The target was a DUF3768 domain-containing protein from Caulobacteraceae, and the sequence modelled may be only one domain of it. The binder was a nanobody of 124 residues. Every structure and every outcome below was computed, not measured, so experiments could show different binding effects.

Target sequence: MSPSITTRYRISDLNDAFRKVGPVSGQWMLTRGVADQGAVFVALATRAVQSYDRFRPEDDPYGEHDFGSFHLAGQKLFWKIDYYDSSLSYGSENPADPNVTRRVITIMLASEY
Starting nanobody sequence: QVQLQQSGGGLVQAGGSLRLSCAASGRILRVYRSGWFRQAPGKEREFVGGIQDISGATTYADSVRGRFTISRDDAKATVYLQMNSLKPEDTAVYYCATLVFVRVNGETESYTIWGQGTQVTVSS

A model of the two together, with the target as the first chain:
């Protein structure tokens, strides 16, 4: 009987890997405000999120790389990663364990908050 | 102006429990995430644990996992750190940090706001 092995990852590494892969159905969400800007805007916003690296202490004090803001075409946007369980119904029991965590990224206009 | 007011803390014997509170006040549109850090004398500030607003997911430093629990009371705009099975090495100044959204001059801005700190001392 092989022992159970728990792999511990840095949450920031998991979040970076997830974000850089780009859109995955059901795990990469756009708010209505972002979607209504049109396909070119959405494509540019998506690429801005994938390449995002501006994690500063004032915006990322936890070091998880789960939130950011940027400007595109004169509009301020936010993006965030939420950690859910496999059913997408409740928060993950352990966000550092990708086997029990489903990440969902959302891109939104700042004005929608 | 947005402020975080911490309360709780104090002196407790090893094995005991304390609950720290971090209450937000001011013109806040939404809290995105909250969490706790601590700094012992002569050491760098270290992450203790955090909670996401929407998912409710919590994360904890390995040194406190299983002993500390983070929770929220949205009606009071307050985040709690329940600390059980306290050890002398938990002695530190504890800080809450909260990422909030506020309206500034017609625009939504995000800020991380820090509490003033509260001393926790665990005697053996």
């Amino acid at each position: 009987m092989s022992p159970s092995i728990t792999t511990r990852y840095r949450i920031s590494d998991l979040n970076d890997a997830f974000r850089k892969v780009g859109p995955v159905s059901g795990q990469w969400m756009l708010t209505r405000g972002v979607a209504d800007q049109g396909a070119v805007f959405v494509a540019l916003a998506t690429r801005a999120v994938q390449s995002y690296d501006r994690f500063r202490p004032e915006d990322d004090p936890y070091g998880e790389h789960d939130f950011g803001s940027f400007h595109l075409a004169g509009q301020k946007l936010f993006w965030k990663i939420d950690y859910y369980d496999s059913s997408l119904s409740y928060g993950s029991e352990n966000p550092a364990d990708p086997n029990v965590t489903r990440r969902v990224i959302t891109i939104m206009l700042a004005s929608e908050y | 102006q947005v402020q975080l007011q911490q309360s709780g803390g104090g002196l407790v014997q090893a094995g005991g429990s304390l609950r720290l509170s971090c209450a937000a006040s001011g013109r806040i549109l939404r809290v995105y995430r909250s969490g706790w850090f601590r700094q012992a004398p002569g050491k760098e500030r270290e992450f203790v644990g955090g909670i996401q607003d929407i998912s409710g997911a919590t994360t904890y430093a390995d040194s406190v996992r299983g002993r500390f629990t983070i929770s929220r009371d949205d009606a009071k705009a307050t985040v709690y750190l329940q600390m059980n099975s306290l050890k002398p090495e938990d002695t530190a100044v504890y800080y809450c940090a909260t990422l909030v959204f506020v309206r500034v001059n017609g625009e939504t801005e995000s800020y991380t706001i820090w509490g003033q700190g509260t001393q926790v001392t665990v005697s053996s």

Residues are numbered sequentially along each chain, not by an antibody scheme. In the starting model, all three CDR loops met the target. In CDR1, binder Arg33 lay against target Tyr62 and formed salt bridges with target Glu64 and Asp66, while Tyr32 hydrogen-bonded around Asp66 and Ile81. In CDR2, the side chains of Gln52 and Ser55 hydrogen-bonded to the target's backbone near Tyr83, and Ala57 sat against Tyr83 and Gly91. In CDR3, Leu99, Phe101 and Ser110 covered target Phe67, with the latter two also on Phe78, and Glu109 formed a salt bridge with Lys76. Framework residues Phe37 and Phe47 packed on Tyr62. This design was the first current lead.

## Round 1

This round placed tyrosine in place of Arg33 (CDR1) and aspartate in place of Thr59 (CDR2). As a variant of the current lead, the double mutant was predicted to be a far weaker binder of the target. Arg33 had paired with target Glu64 and Asp66; Thr59 had packed on Ile11 and Pro95 and hydrogen-bonded to Glu64. The model gave no reliable placement for either replacement. Losing a positive charge and adding a negative one beside acidic residues probably hurt, but the two mutations cannot be separated. The lead stayed as it was.

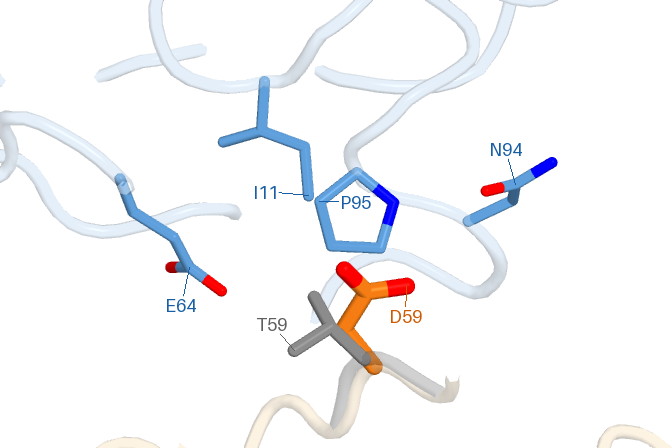
Aspartate in place of Thr59, laid onto the earlier design's pose, with the old side chain gray, the new one orange and target residues Ile11, Glu64, Asn94 and Pro95 blue. Dashes in these pictures mark polar contacts in a single prediction; the text goes by what most predictions agree on, which may be fewer bonds.

## Round 2

The mutations were phenylalanine in place of Tyr32 and lysine in place of Arg33, both in CDR1. This variant was predicted to be a stronger binder than the current lead. Phe32 still packed on target Asp66, Phe67 and Lys80 but lost every hydrogen bond Tyr32 had made. Lys33 kept the packing on Tyr62 and both salt bridges, presumably because it preserved the positive charge. Nearby, Thr59 lost its contacts with Glu64 and Pro95, while Ala57 gained Ser92. The contacts do not explain the gain itself. The double mutant became the current lead.

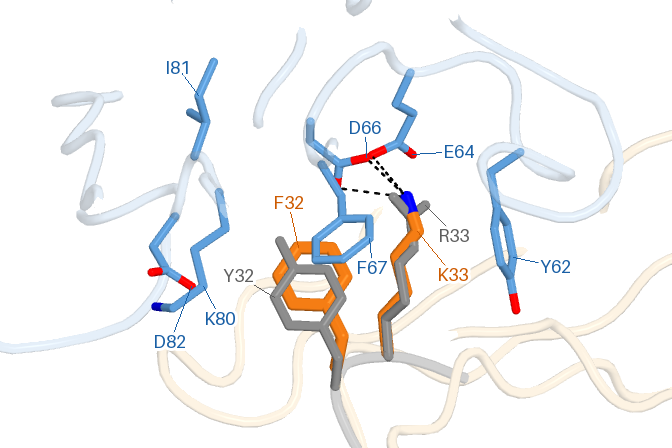
Phenylalanine in place of Tyr32 and lysine in place of Arg33, with target residues Tyr62, Glu64, Asp66, Phe67, Lys80, Ile81 and Asp82.

## Round 3

Here isoleucine was tried in place of Arg30 in CDR1. In comparison to the current lead, the model predicted no clear change in affinity for the target. Both side chains packed on target Tyr113. Arg30 had no acidic partner there, which may be why its charge was dispensable. Phe32 shifted from Asp66 to Met108, Leu99 reached Asp59, and Ala57 lost Ser92. The mutation was not carried forward.

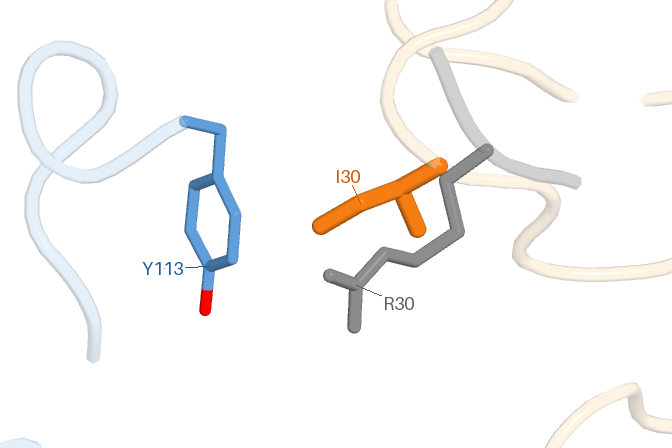
Isoleucine in place of Arg30, with target residue Tyr113.

## Round 4

The single mutation was isoleucine in place of Ala57 in CDR2. From what the model says, it likely diminishes binding, and by a large margin. Ile57 kept Ala57's packing on target Tyr83, Gly91 and Ser92, and even added Pro95. But the neighboring Gln52 and Ser55 side chains lost their hydrogen bonds to the backbone of Tyr83, and Gln52 no longer packed on Asp82. The extra bulk probably disturbed its neighbors. The current lead was kept.

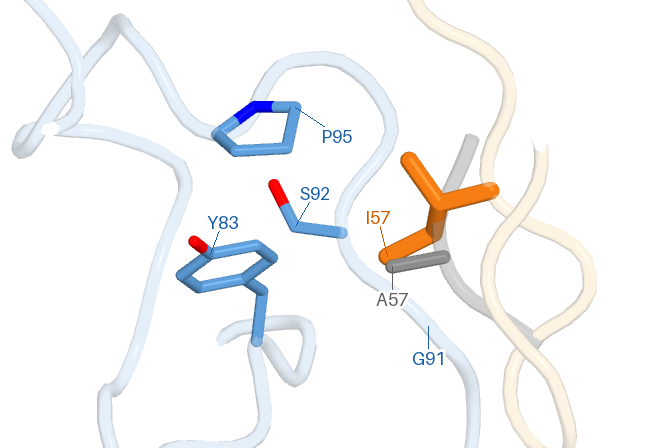
Isoleucine in place of Ala57, with target residues Tyr83, Gly91, Ser92 and Pro95.

## Round 5

Arginine went in place of Lys33 (CDR1) together with leucine in place of Ala57 (CDR2). As a variant of the current lead, this pair was predicted to be a far weaker binder of the target. Lys33 had held Glu64 and Asp66 through salt bridges, and Ala57 had packed on Tyr83, Gly91 and Ser92. The model could not place either new side chain with confidence, so the contacts offer no direct explanation. Leucine's size is a plausible problem, given the result with isoleucine, but arginine's share is unknown. The lead did not change.

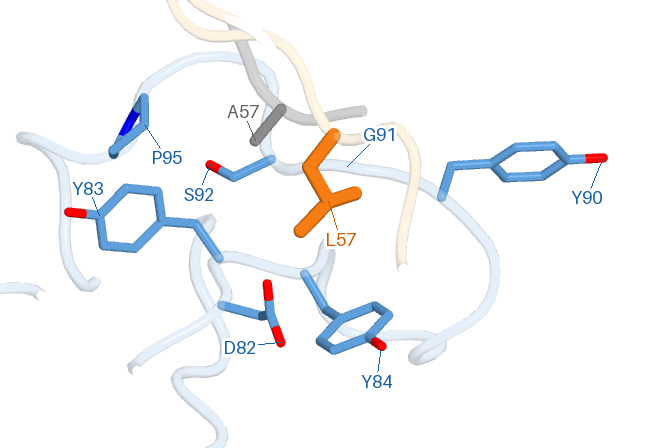
Leucine in place of Ala57, with target residues Asp82, Tyr83, Tyr84, Tyr90, Gly91, Ser92 and Pro95.

## Round 6

This round tested leucine in place of Phe101 in CDR3. The variant was predicted to be a stronger binder than the current lead. Leu101 gave up Phe101's packing on target Phe67 but retained Phe78 and Tyr113, as an apolar side chain plausibly would. Elsewhere, Leu29 gained packing on Tyr113, Phe32 exchanged Asp66 for Met108, and Ala57 lost Ser92. These mixed changes do not clearly account for the gain. The mutation was carried forward into a new current lead.

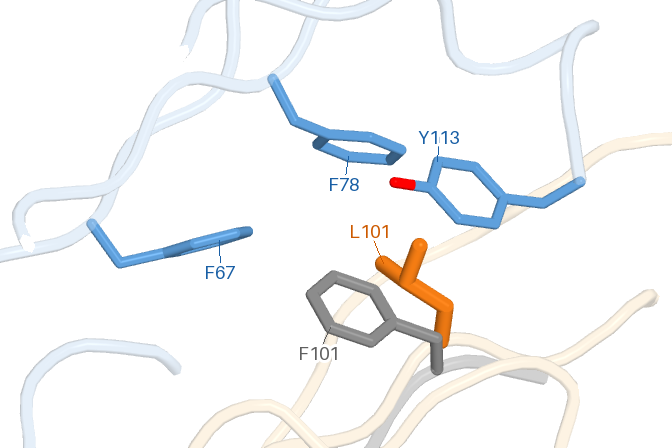
Leucine in place of Phe101, with target residues Phe67, Phe78 and Tyr113.

## Round 7

Serine was placed in place of Lys33 in CDR1. In comparison to the current lead, this binder showed a large predicted loss of affinity for the target. Lys33 had packed on Tyr62 and formed salt bridges with Glu64 and Asp66; Ser33 made only a marginal contact with Tyr62. Serine is short and uncharged, so it likely left the two acidic residues unanswered. The current lead remained in place.

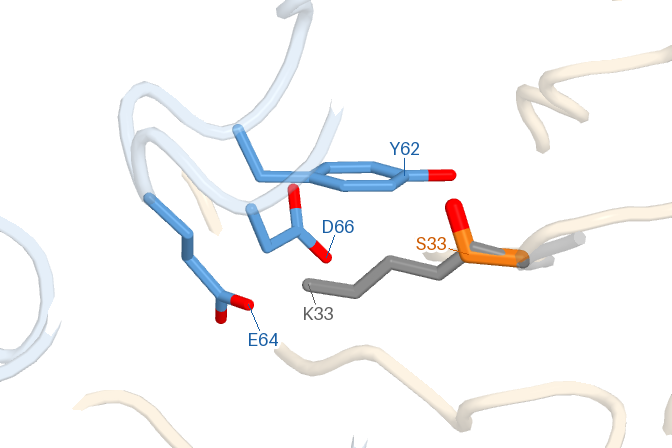
Serine in place of Lys33, with target residues Tyr62, Glu64 and Asp66.

## Round 8

Two CDR3 mutations were combined: phenylalanine in place of Leu101, restoring the starting residue, and arginine in place of Tyr111. From what the model says, the pair likely has no clear effect on binding. Phe101 recovered packing on target Phe67 while keeping Phe78 and Tyr113. Position 111 only grazed Glu58 before and after. Leu29 lost Tyr113, and Phe32 lost Met108. Perhaps Arg111 offset a cost of restoring phenylalanine, but the pair cannot show this. Neither mutation was retained.

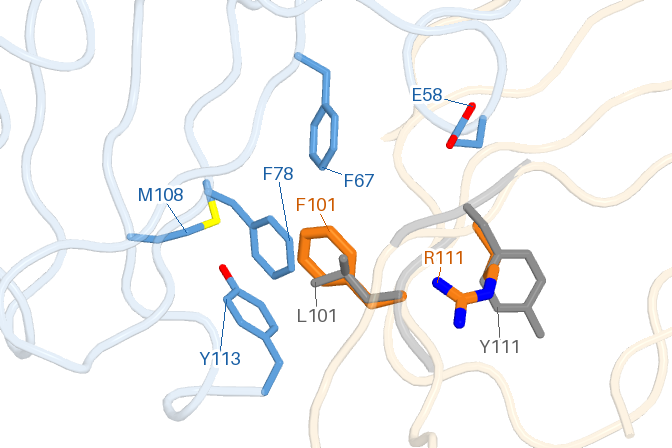
Phenylalanine in place of Leu101 and arginine in place of Tyr111, with target residues Glu58, Phe67, Phe78, Met108 and Tyr113.

## Round 9

Aspartate in place of Tyr111 was paired with histidine in place of Thr112, both in CDR3. As a variant of the current lead, the double mutant was predicted to be a stronger binder of the target. Asp111 held no lasting contact. Thr112 had hydrogen-bonded to Glu58's backbone and packed on Pro61; the His112 side chain instead hydrogen-bonded to Asp59's backbone and packed on Asp59, Pro61 and Tyr62. The larger aromatic ring may have helped by covering more of the target, though neither mutation was tested alone. Leu29 lost Tyr113. This variant became the current lead.

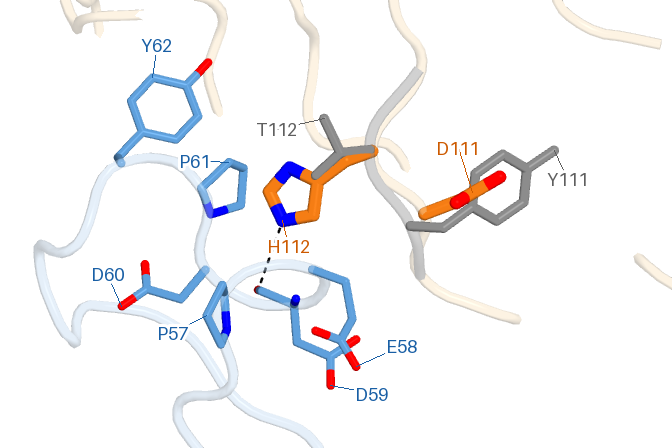
Histidine in place of Thr112 and aspartate in place of Tyr111, with target residues Pro57, Glu58, Asp59, Asp60, Pro61 and Tyr62.

## Round 10

Phenylalanine in place of Ala97 and lysine in place of His112 came next, both in CDR3. This variant was predicted to be a weaker binder than the current lead. Phe97 packed on target Pro61 and Tyr62, but the backbone hydrogen bond from position 97 to Tyr62 disappeared. Lys112 packed on Glu58 and Asp59, without His112's hydrogen bond or its contacts with Pro61 and Tyr62. Thr59 regained Glu64 and Pro95, apparently too little to compensate. Which mutation did the harm is unresolved, and the lead was unchanged.

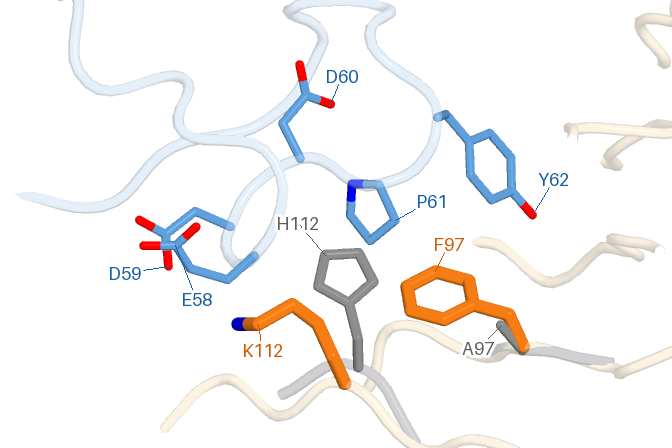
Lysine in place of His112 and phenylalanine in place of Ala97, with target residues Glu58, Asp59, Asp60, Pro61 and Tyr62.

## Round 11

Serine was introduced in place of Gly56 in CDR2. In comparison to the current lead, the model predicted no clear change in affinity for the target. Either residue came only marginally close to target Gly91, so a small polar side chain there probably had little to alter. In CDR1, Leu29 packed on Tyr113 and Arg30 hydrogen-bonded to it, without a predicted benefit. Glycine was kept.

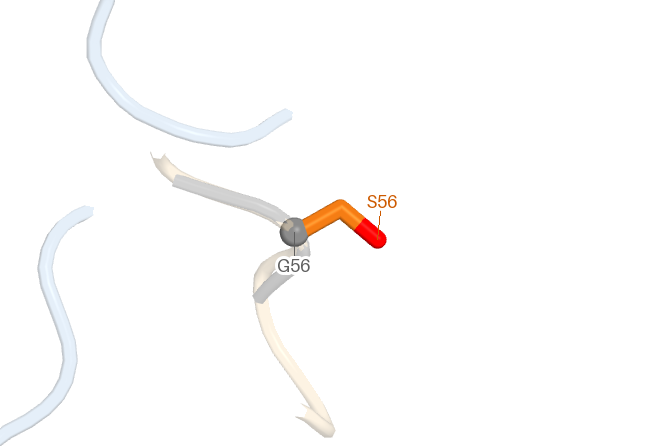
Serine in place of Gly56, where no target residue is close enough to be drawn.

## Round 12

The mutation was asparagine in place of Ser55 in CDR2. From what the model says, it likely has no clear effect on binding. Asn55 preserved the side-chain hydrogen bond to Tyr83's backbone, the packing on Tyr84 and the backbone-to-backbone hydrogen bond with Gly91, and added packing on Gly91. Another polar side chain could evidently fill serine's role in the model. Thr59 also regained Glu64 and Pro95. The current lead kept its serine.

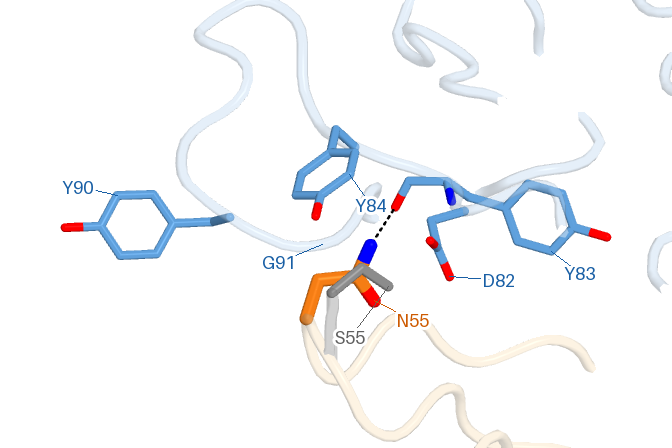
Asparagine in place of Ser55, with target residues Asp82, Tyr83, Tyr84, Tyr90 and Gly91.

## Round 13

Methionine in place of Gly35 (CDR1) was combined with leucine in place of His112 (CDR3). As a variant of the current lead, this binder was predicted to be about equally effective. Yet Met35 lost Gly35's backbone hydrogen bond to target Tyr62, and Leu112 packed only on Pro61. Ala97's backbone hydrogen bond to Tyr62 and Asp62's salt bridge with Arg8 also vanished. Arg30 gained a hydrogen bond to Tyr113 but came near the like-charged Lys80. The contacts do not explain why these losses carried no clear cost. The lead stood.

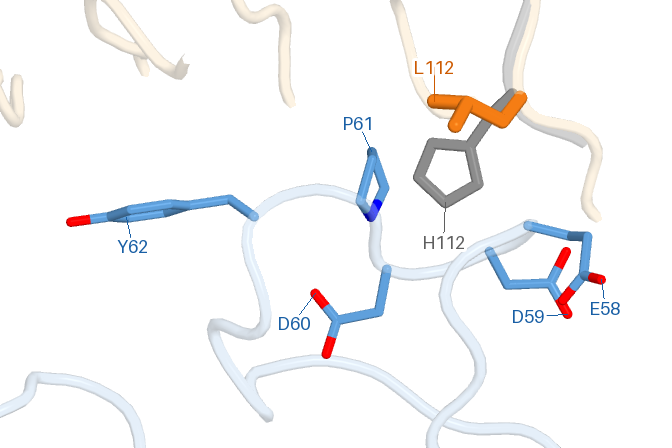
Leucine in place of His112, with target residues Glu58, Asp59, Asp60, Pro61 and Tyr62.

## Round 14

Alanine replaced Leu29 (CDR1), with tyrosine in place of Gln52 (CDR2). The variant was predicted to be a far weaker binder than the current lead. Ala29 packed on target Tyr113, which Leu29 had only grazed. Gln52's side chain had hydrogen-bonded to the backbone of Ile81 and Tyr83; Tyr52 lost both bonds and turned to Glu64, while still packing on Tyr83. Losing those two bonds is the likelier cause, though the mutations were not separated. Neither was adopted.

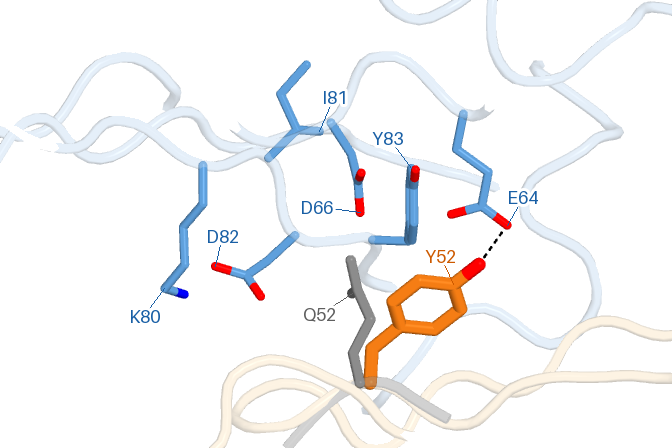
Tyrosine in place of Gln52, with target residues Glu64, Asp66, Lys80, Ile81, Asp82 and Tyr83.

## Round 15

Isoleucine in place of Arg30 returned, now with histidine in place of Thr59 in CDR2. In comparison to the current lead, the pair showed no clear predicted change in affinity for the target. Ile30 again packed on Tyr113. His59 kept Thr59's packing on Ile11 and added packing on Pro95 and a hydrogen bond to Glu64. Those additions were probably worth little, although a small cost elsewhere could have hidden a benefit. The lead was retained.

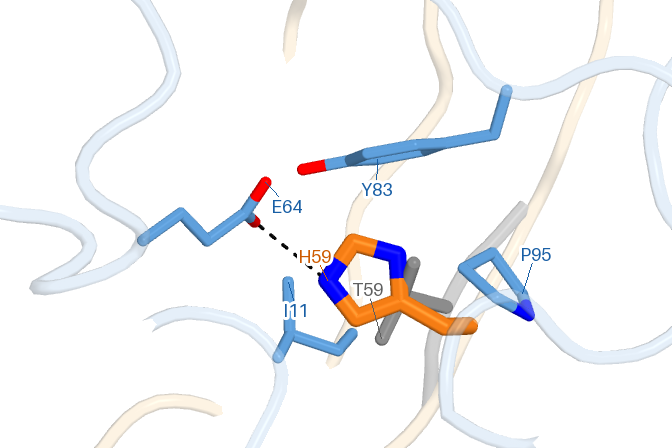
Histidine in place of Thr59, with target residues Ile11, Glu64, Tyr83 and Pro95.

## Round 16

Valine in place of Leu99 and leucine in place of Thr108 were tried together in CDR3. From what the model says, the pair likely diminishes binding by a large margin. Val99 left target Phe67 for Tyr62. Leu108 kept the backbone hydrogen bond to Lys76 and the packing on Ala110 but lost Phe78. Phe32 also lost Met108, and His112 lost Tyr62. Weaker cover over the apolar patch is a reasonable explanation, with the blame undivided. The current lead continued.

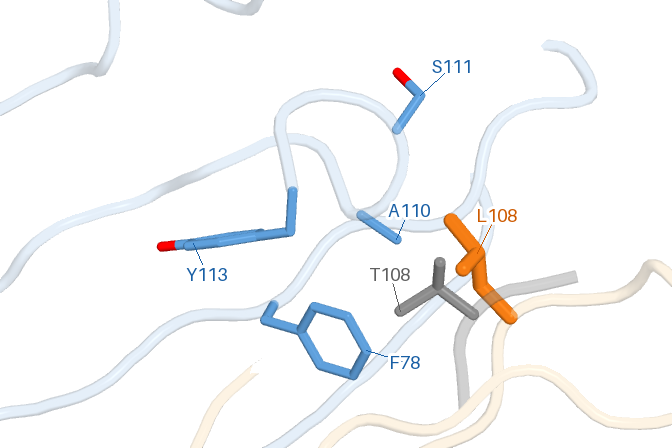
Leucine in place of Thr108, with target residues Phe78, Ala110, Ser111 and Tyr113.

## Round 17

Glycine was tested in place of Ile54 in CDR2. As a variant of the current lead, it was predicted to be an equally effective binder of the target, within the model's resolution. Ile54 had only skimmed target Asp82 and Tyr84, and Gly54 did the same, so removing the side chain probably sacrificed little. Thr59 regained Glu64 and Pro95, again without a clear gain. Isoleucine stayed.

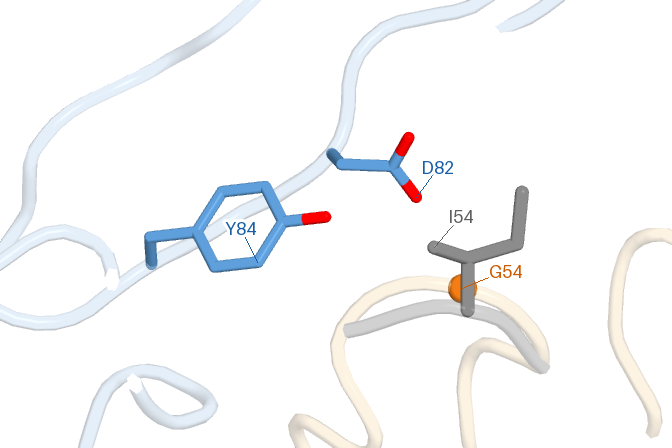
Glycine in place of Ile54, with target residues Asp82 and Tyr84.

## Round 18

This round put arginine in place of Lys33 (CDR1) and valine in place of Thr59 (CDR2). The variant was predicted to be a far weaker binder than the current lead. The whole pose shifted: Arg33 packed on target Tyr113, abandoning Lys33's packing on Tyr62 and salt bridge with Asp66. Val59 held no steady contact, Asp62 lost its salt bridge with Arg8, and His112 lost its hydrogen bond to Asp59. Arginine keeps the positive charge, so the damage probably came with the displacement, whichever mutation caused it. The lead was not replaced.

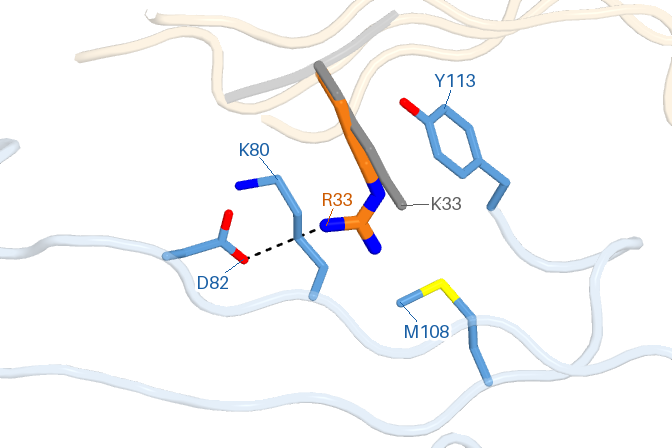
Arginine in place of Lys33, with the old binder laid onto the new pose and target residues Lys80, Asp82, Met108 and Tyr113.

## Round 19

Alanine in place of Gly35 (CDR1) was joined by lysine in place of Arg103 (CDR3). In comparison to the current lead, this binder showed a predicted loss of affinity for the target. Ala35 packed on Tyr62 but lost Gly35's backbone hydrogen bond to it, and Ala97's equivalent bond went too. Arg103's side chain had hydrogen-bonded to Tyr113's backbone; Lys103 made only a marginal contact. The lost hydrogen bonds fit the decline, without identifying the responsible mutation. The lead held.

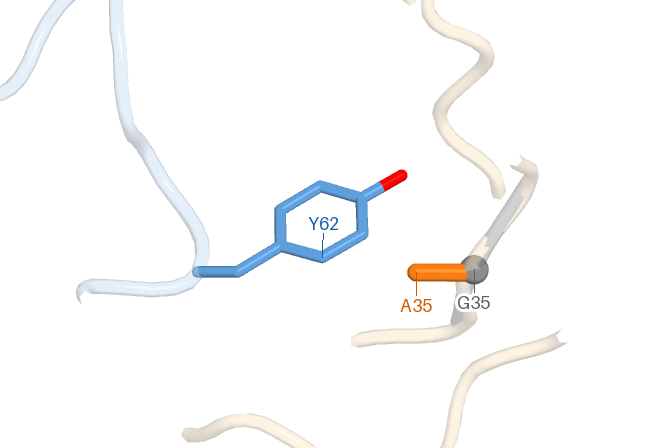
Alanine in place of Gly35, with target residue Tyr62.

## The final design

The overall best was the variant from round 9, predicted to bind far better than the starting design. It carries Phe32, Lys33, Leu101, Asp111 and His112.

Final nanobody sequence: QVQLQQSGGGLVQAGGSLRLSCAASGRILRVFKSGWFRQAPGKEREFVGGIQDISGATTYADSVRGRFTISRDDAKATVYLQMNSLKPEDTAVYYCATLVLVRVNGETESDHIWGQGTQVTVSS

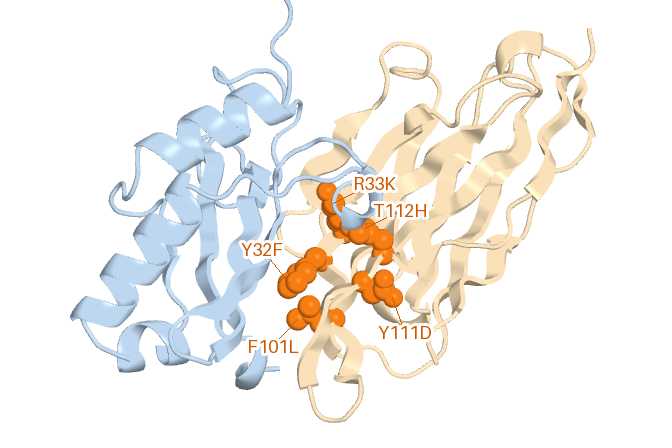
The whole final complex, with the target pale blue, the binder pale orange and the side chains that differ from the start shown as orange spheres.

## What this target wants from a binder

The predictions favor a positive charge at binder position 33, facing target Tyr62, Glu64 and Asp66. Lysine served best; serine alone was heavily penalized, and arginine, though present at the start, failed in both later pairings. Position 57 wants to stay small: isoleucine alone cost much, and leucine failed alongside another mutation.

Beside it, polar side chains that can reach the target's backbone near Tyr83 look valuable. Serine and asparagine both worked at 55, and glutamine at 52 is best kept, though its only replacement was tested in a pair. In CDR3, the apolar patch of Phe67 and Phe78 favors apolar cover from positions 99 and 101. Leucine at 101 improved the prediction alone, yet phenylalanine was tolerated beside Arg111. Leu99 and Thr108 are safer unchanged, on the evidence of one joint failure.

Histidine at 112 suits the surface around Asp59, Pro61 and Tyr62, but it arrived with Asp111, and leucine was tolerated beside Met35. Gly35, Ala97 and Arg103 contribute hydrogen bonds worth preserving, with some doubt because each was changed only in pairs. Positions 30, 54 and 56 appear permissive to the changes tried. At 59, histidine was tolerated, whereas aspartate and valine appeared only in failed pairs; a negative charge near Glu64 is best avoided.